Side-chain substitutions in a nanobody against a terminase small subunit

The target was a terminase small subunit from Mycobacteriaceae, possibly a single domain of the full protein. Its binding site lay mostly on helices and mixed hydrophobic patches with charged side chains. All structures and binding outcomes described here were predicted by computation, and none was measured in an experiment.

Target sequence: MPTKPRGLKAAGTRLWETVNDEFDLDNEPHKLEVLTHACRVSDAVAKLERAAAKEPLTAKGSTGQLVIHPLIGEVRAQRALLAQLIARLNFEGQEAD

Starting nanobody sequence: QWQLVESGGGLVQAGGSLRLSCTASGFRIFIMHIGWYRQTAGNEREWVALIDTRGSTKYADSVKGRFTISRDNAKNTVYLQMNSLKPEDTAVYYCTAALVPALGGQYDFWGQGTPVTVSS

Structure prediction before any mutation:
Amino acid sequence: MPTKPRGLKAAGTRLWETVNDEFDLDNEPHKLEVLTHACRVSDAVAKLERAAAKEPLTAKGSTGQLVIHPLIGEVRAQRALLAQLIARLNFEGQEAD
Amino acid sequence: QWQLVESGGGLVQAGGSLRLSCTASGFRIFIMHIGWYRQTAGNEREWVALIDTRGSTKYADSVKGRFTISRDNAKNTVYLQMNSLKPEDTAVYYCTAALVPALGGQYDFWGQGTPVTVSS
């Protein structure tokens, strides 16, 4: 049973537990490193989601034009990173082959 | 390529039932929060139901007691059982998935939608 990394919050802890409940990663340290990073990015996404929820979807730029709020873009970017990390764990490739 | 594909939509009489399916390919859903949204012509998408990674469910008030969301991680599929259908339930239904809950509606994946028509 691999030790959960220190400092994970709710989102990271959920991901860690969900993956380790499904797969035995005790002897796969490279996957545990990727999972640790994914768990920390999950916490970052949750924090950015909470911050973005306090802001309007659009904001005024320096000349008064409407632009998408910068936090919306950052949430999207971090969600994309998380998906890439999960893809590197390759749960599909751990099946019957 | 990661995809969600909805099926099971169609035409049904008021009071009838339908079961929608959402099957993922290219990824496993066991780590995903899965939801259903619906959209009528000229309106914004409306949240319908959510199931988390541990099987906990939530429903919009308009469907509570009539719709049931469930997941089968082994089949990589989520279901929406729709009972006691009303004409107001007519919409295109979309399956959605996220690795972390989307507070602002920014889901990681969306299906292409399956139309449901409930005739009176």
């Amino acid at each position: 049973m691999p030790t959960k990394p220190r400092g994970l919050k709710a989102a990271g802890t959920r991901l860690w537990e969900t993956v380790n409940d499904e797969f035995d990663l005790d002897n796969e340290p490279h996957k545990l490193e990727v999972l640790t990073h994914a768990c920390r990015v999950s916490d970052a996404v949750a924090k950015l989601e909470r911050a973005a929820a306090k802001e309007p979807l659009t904001a005024k730029g320096s000349t008064g034009q409407l632009v998408i709020h910068p936090l919306i873009g950052e949430v999207r970017a971090q969600r994309a990173l998380l998906a890439q990390l999960i893809a590197r764990l390759n749960f599909e490739g751990q099946e019957a082959d | 390529q990661w995809q969600l594909v909805e099926s099971g939509g169609g035409l049904v009489q008021a009071g009838g039932s339908l079961r929608l399916s959402c099957t993922a390919s290219g990824f496993r859903i066991f780590i995903m929060h899965i939801g259903w949204y619906r959209q009528t012509a000229g309106n914004e998408r409306e949240w319908v139901a959510l199931i988390d990674t541990r099987g906990s469910t939530k429903y919009a008030d308009s469907v509570k007691g009539r719709f049931t969301i469930s997941r089968d991680n082994a089949k990589n599929t989520v279901y929406l059982q729709m009972n006691s259908l009303k004409p107001e339930d007519t919409a295109v239904y979309y399956c959605t998935a996220a690795l972390v809950p989307a507070l602002g509606g920014q889901y990681d994946f969306w299906g292409q939608g399956t139309p449901v028509t409930v005739s009176s």

Residues were numbered sequentially along each chain, without an antibody numbering scheme. The starting binder reached the site mainly through its three CDR loops. CDR1 and CDR2 faced the region around target Arg14, with CDR1 extending to Phe91, while CDR3 lay across target Glu49 and Arg79. Each variant was built on the best design so far and compared with it.

The first variant, I31P+Q106E, was expected to be a much weaker binder than the start. Binder Ile31 in CDR1 had rested against target Leu15, Ile86 and Phe91, and Gln106 in CDR3 had made a backbone hydrogen bond with target Arg79. The variant could not be placed reliably on the target, so its contacts were unknown and neither substitution could be singled out.

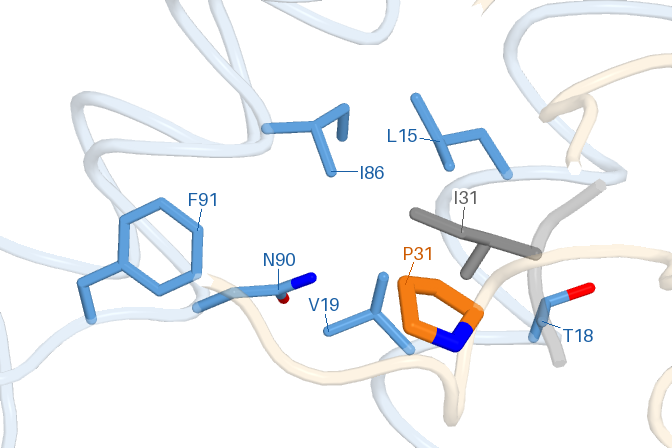
I31P near target Leu15, Ile86 and Phe91, with the old side chain in gray, the new one in orange and target residues in blue. In every panel, a dashed line is a polar contact in that particular model; the text follows the consensus of the predictions, so the two can differ.

With L103Y+D108E, both in CDR3, the modelled interface deteriorated. Binder Leu103 had lain against target Glu49 and Arg50 and made a backbone hydrogen bond with Glu49, whereas tyrosine only grazed Glu49. Binder Glu108 kept the salt bridge to target Arg79. The lost contacts suggested a poor fit for the rigid ring at 103, although the pair was not separated.

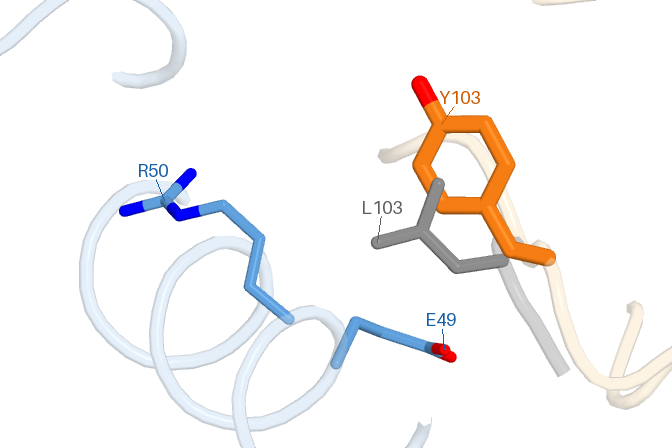
L103Y beside target Glu49 and Arg50.

H33D, in CDR1, was expected to give a stronger binder. Histidine had simply leaned on target Arg14, but aspartate formed a salt bridge with it, and binder Leu99 gained a backbone hydrogen bond to the same arginine. A negative carboxylate was probably a better partner for this positive side chain than a mostly neutral ring. H33D was carried forward.

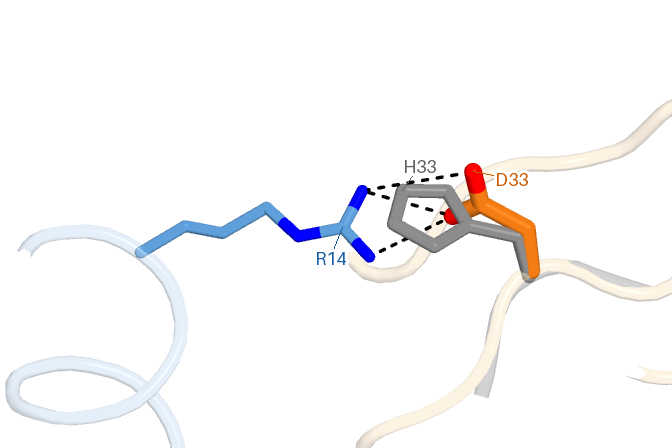
H33D beside target Arg14.

A102S, in CDR3, left the modelled interface essentially unchanged. Alanine and serine both made only glancing contact with target Glu49 and Arg79, so the added hydroxyl apparently found little to do. The H33D design remained the best so far.

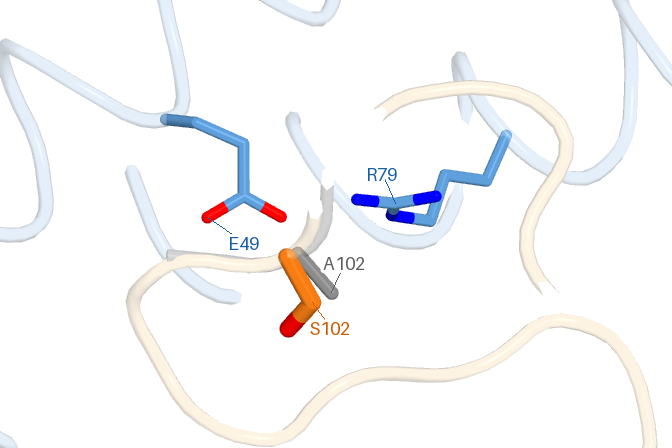
A102S near target Glu49 and Arg79.

When I31P+Q106E was applied to the H33D design, the modelled interface deteriorated sharply. Here binder Ile31 had touched target Leu15, Thr18 and Ile86, while binder Gln106 had contacted Val75 and made hydrogen bonds with Ile72 and Arg79. No dependable binding arrangement emerged, so Asp33 evidently could not offset this pair.

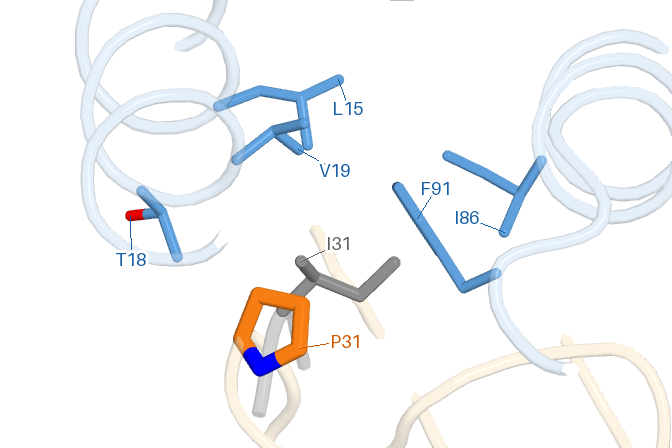
I31P among target Leu15, Thr18, Ile86 and Phe91.

D33H+V100L was expected to be a far weaker binder. It removed the salt bridge to target Arg14 and enlarged binder Val100, a CDR3 residue nestled against target Ser42, Val45 and Ala46. Its position on the target was uncertain. Because restoring His33 left V100L as the only difference from the start, leucine was probably a liability, perhaps too long for the space valine occupied.

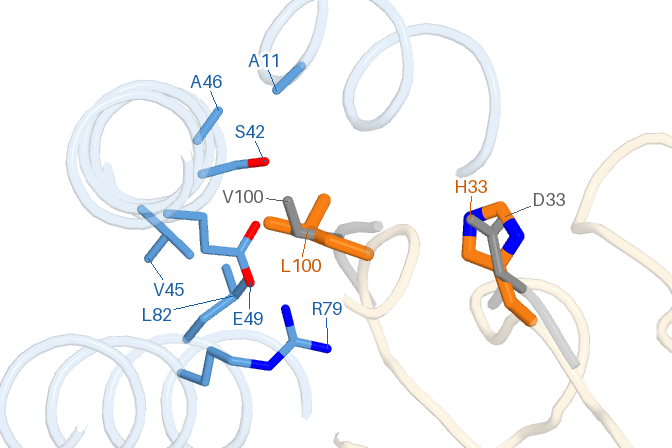
V100L and D33H, shown with target Ala11, Ser42, Val45, Ala46 and Arg79.

The modelled interface deteriorated greatly with F30Y+D52P. Binder Phe30 in CDR1 had sat among target Thr18, Glu22, Phe23 and Phe91, while Asp52 in CDR2 had scarcely reached target Arg14. No reliable complex was obtained. An added hydroxyl at a packed position and a proline that restricts the backbone were both plausible causes.

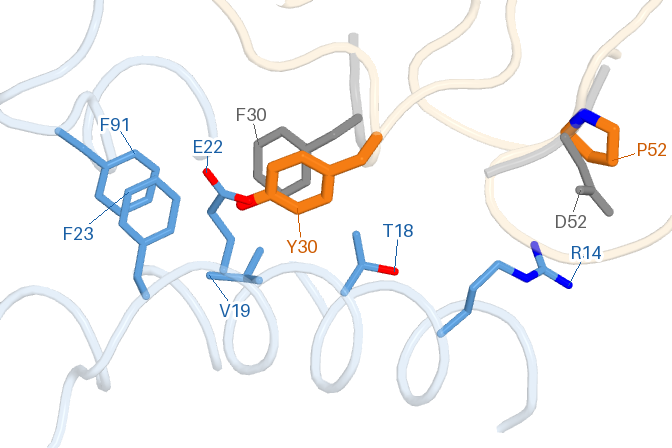
F30Y and D52P, shown with target Arg14, Thr18, Glu22, Phe23 and Phe91.

D33Y+P101R was expected to bind much more weakly. Tyrosine removed the charge that paired with target Arg14, and arginine replaced binder Pro101, a CDR3 residue whose backbone had hydrogen-bonded to target Arg79. A positive charge near Arg79 may have been unfavorable too, but the variant gave no trustworthy structure in which to check.

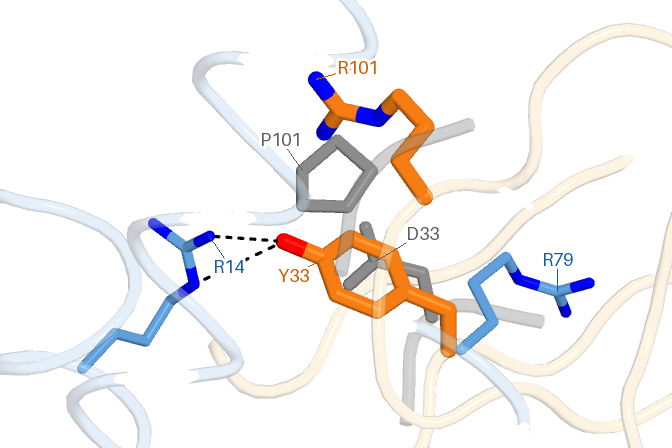
P101R and D33Y, shown with target Arg14 and Arg79.

With F30Y alone, the modelled interface deteriorated severely. Once more the binder had no well-defined placement, so this substitution was damaging even without D52P. Tyrosine differs from phenylalanine only by a hydroxyl, which suggested that the pocket lined by target Thr18, Glu22, Phe23 and Phe91 lacked either room or a hydrogen-bonding partner for it.

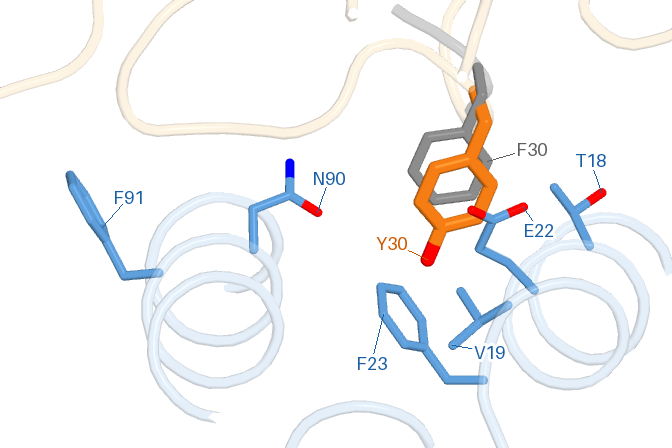
F30Y among target Thr18, Val19, Glu22, Phe23 and Phe91.

I31P+L103P was expected to be a much weaker binder. It replaced the isoleucine lying against target Leu15, Thr18 and Ile86, along with the leucine engaging target Glu49 and Arg50. Proline has a shorter reach and cannot donate a backbone hydrogen bond, so either loop might have suffered. The complex was too uncertain to show which.

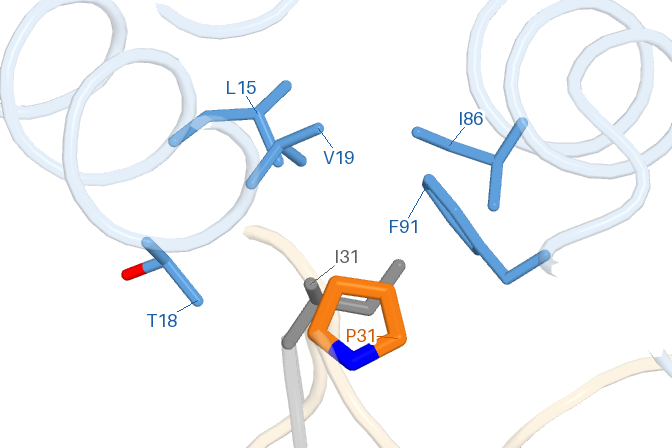
I31P near target Leu15, Thr18, Val19 and Ile86.

The CDR3 pair L99V+G104N made the modelled interface deteriorate. Binder Leu99 had covered target Leu82, Ala83 and Ile86, but the shorter valine reached only Leu82, though it kept the backbone hydrogen bond to Arg14. Binder Asn104 lost glycine's backbone hydrogen bond to target Glu49 and merely brushed that area. Either loss could have contributed.

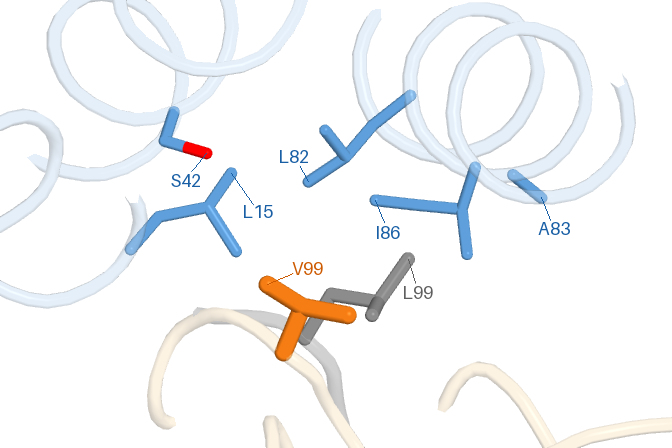
L99V near target Leu82, Ala83 and Ile86.

With A102S+G104T, the modelled interface improved. Binder Thr104 kept the backbone hydrogen bond to target Glu49, added a side-chain hydrogen bond to it, and fitted against Glu49, Ala52 and Ile72. Threonine offers both a hydroxyl and a methyl group, a likely match for this partly polar, partly hydrophobic spot. Elsewhere, binder Leu103 shifted its packing from target Glu49 to Ala53, and binder Phe27 and Gln106 gained hydrogen bonds with target Glu92 and Arg76, respectively. Binder Ser102 still made little contact and had been neutral alone, which pointed to G104T as the main contributor. Both substitutions were carried forward.

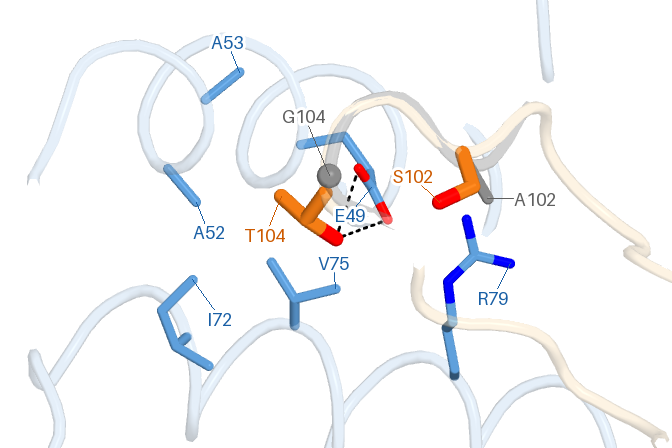
G104T and A102S, shown with target Glu49, Ala52, Ile72 and Arg79.

Q106D was expected to give a weaker binder. Glutamine had hydrogen-bonded to the backbone of target Ile72 and Arg76 and lain against Val75 and Arg76. Aspartate formed a salt bridge with Arg76 and a backbone hydrogen bond with Arg79, but gave up glutamine's hydrogen bonds and the Val75 contact. Binder Ile31 and Thr104 also lost some packing. The new charge pair seemed to be worth less than a longer amide able to donate hydrogen bonds.

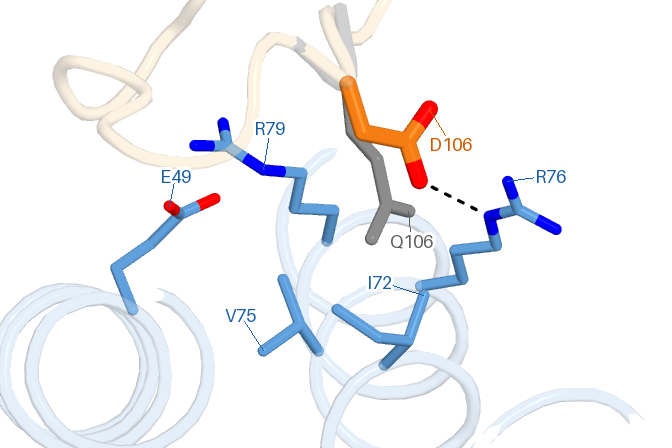
Q106D beside target Ile72, Val75, Arg76 and Arg79.

T104W caused the modelled interface to deteriorate sharply. Tryptophan spread over target Glu49, Ala52, Ile72 and Val75 but lacked threonine's hydrogen bonds to Glu49. Nearby, binder Gln106 lost its hold on target Ile72 and Val75. The large ring apparently gained its packing at the cost of polar contacts and a neighbor's space.

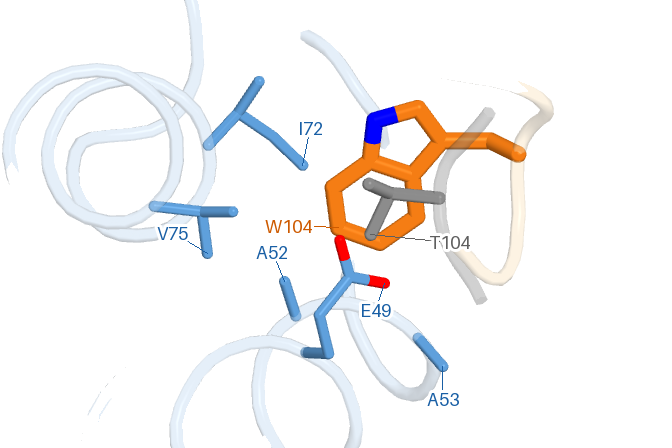
T104W among target Glu49, Ala52, Ile72 and Val75.

On its own, I31P was expected to yield a far weaker binder. Isoleucine had nestled against target Leu15, Thr18, Ile86 and Phe91, whereas proline only skimmed Arg14, Leu15 and Thr18. Binder Phe27 also lost its hydrogen bond with target Glu92, and binder Leu99 its contact with Ala83. Leaving this hydrophobic patch unfilled may likewise have harmed the earlier variants containing I31P.

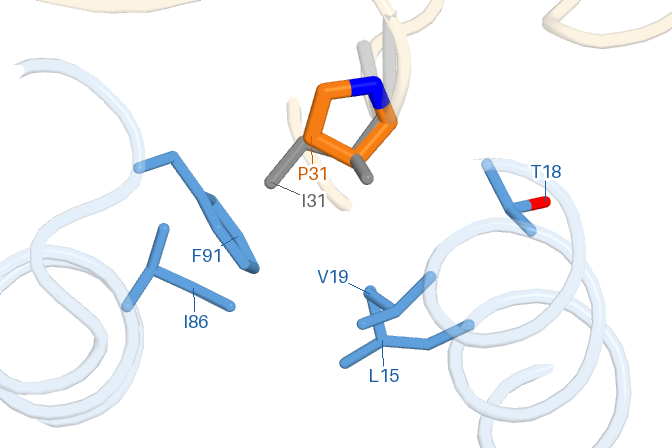
I31P with target Leu15, Thr18, Val19, Ile86 and Phe91.

L99Y improved the modelled interface and was carried forward. Like leucine, tyrosine lay against target Leu82, Ala83 and Ile86 and made a backbone hydrogen bond with Arg14. The unchanged partners did not explain the gain. The broader ring may have covered the patch more fully, which would fit the reduced reach of valine seen earlier.

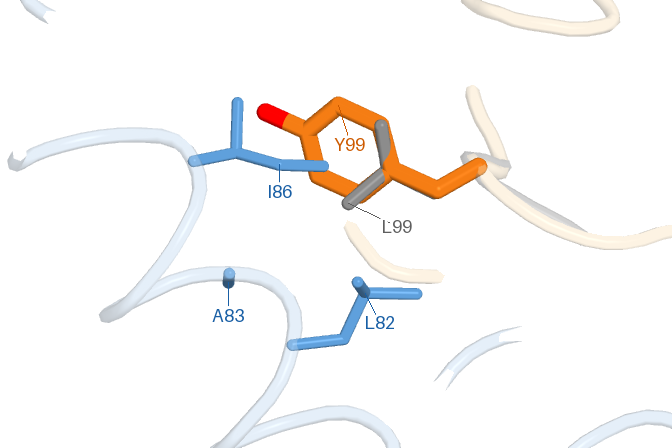
L99Y beside target Leu82, Ala83 and Ile86.

S102L was expected to be a much weaker binder. Leucine, like serine, hardly touched target Glu49 and Arg79, yet binder Gln106 lost its hydrogen bonds to the backbone of target Ile72 and Arg76. The effect therefore seemed indirect: a bulky residue may have distorted CDR3 where alanine and serine both fitted. Ser102 was retained.

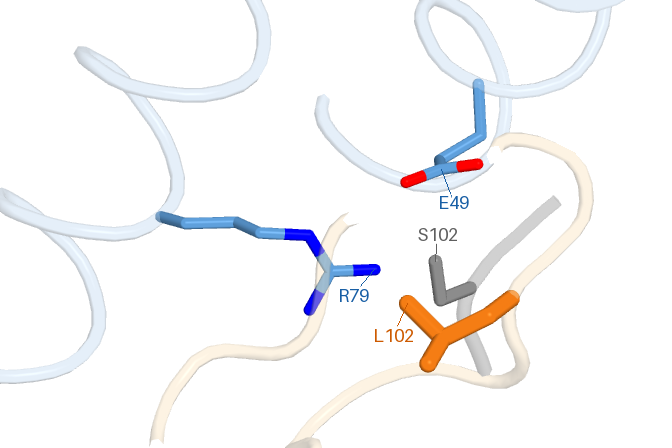
S102L near target Glu49 and Arg79.

The best design overall carried H33D+L99Y+A102S+G104T. Its interface was predicted with confidence, and it was expected to be a far stronger binder than the start.

Final nanobody sequence: QWQLVESGGGLVQAGGSLRLSCTASGFRIFIMDIGWYRQTAGNEREWVALIDTRGSTKYADSVKGRFTISRDNAKNTVYLQMNSLKPEDTAVYYCTAAYVPSLTGQYDFWGQGTPVTVSS

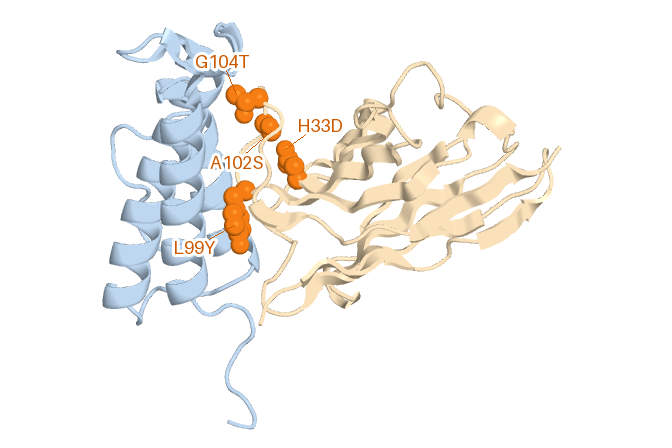
The final complex, with the target in pale blue, the binder in pale orange and the side chains of H33D, L99Y, A102S and G104T as orange spheres.

In CDR1, the predictions favored phenylalanine at 30 and isoleucine at 31 against the hydrophobic surface around target Leu15, Phe23, Ile86 and Phe91, with aspartate at 33 opposite target Arg14. In CDR3, they favored tyrosine at 99 over target Leu82, Ala83 and Ile86, a compact valine at 100 and a small residue at 102. Binder Leu103 and Thr104 engaged target Glu49, while binder Gln106 bonded to the backbone of target Ile72 and Arg76. Target Arg79 was held by the backbone of binder Val100 and Pro101 and by a salt bridge from Asp108, and binder Arg54 paired with target Glu17.

The predictions disfavored tyrosine at binder position 30, proline at 31, leucine at 102, tryptophan at 104 and aspartate at 106. Larger side chains at 100 and 103 also looked unfavorable, on less direct evidence. Overall, they favored added charge or bulk only where it suited the facing surface and left the existing hydrogen bonds intact.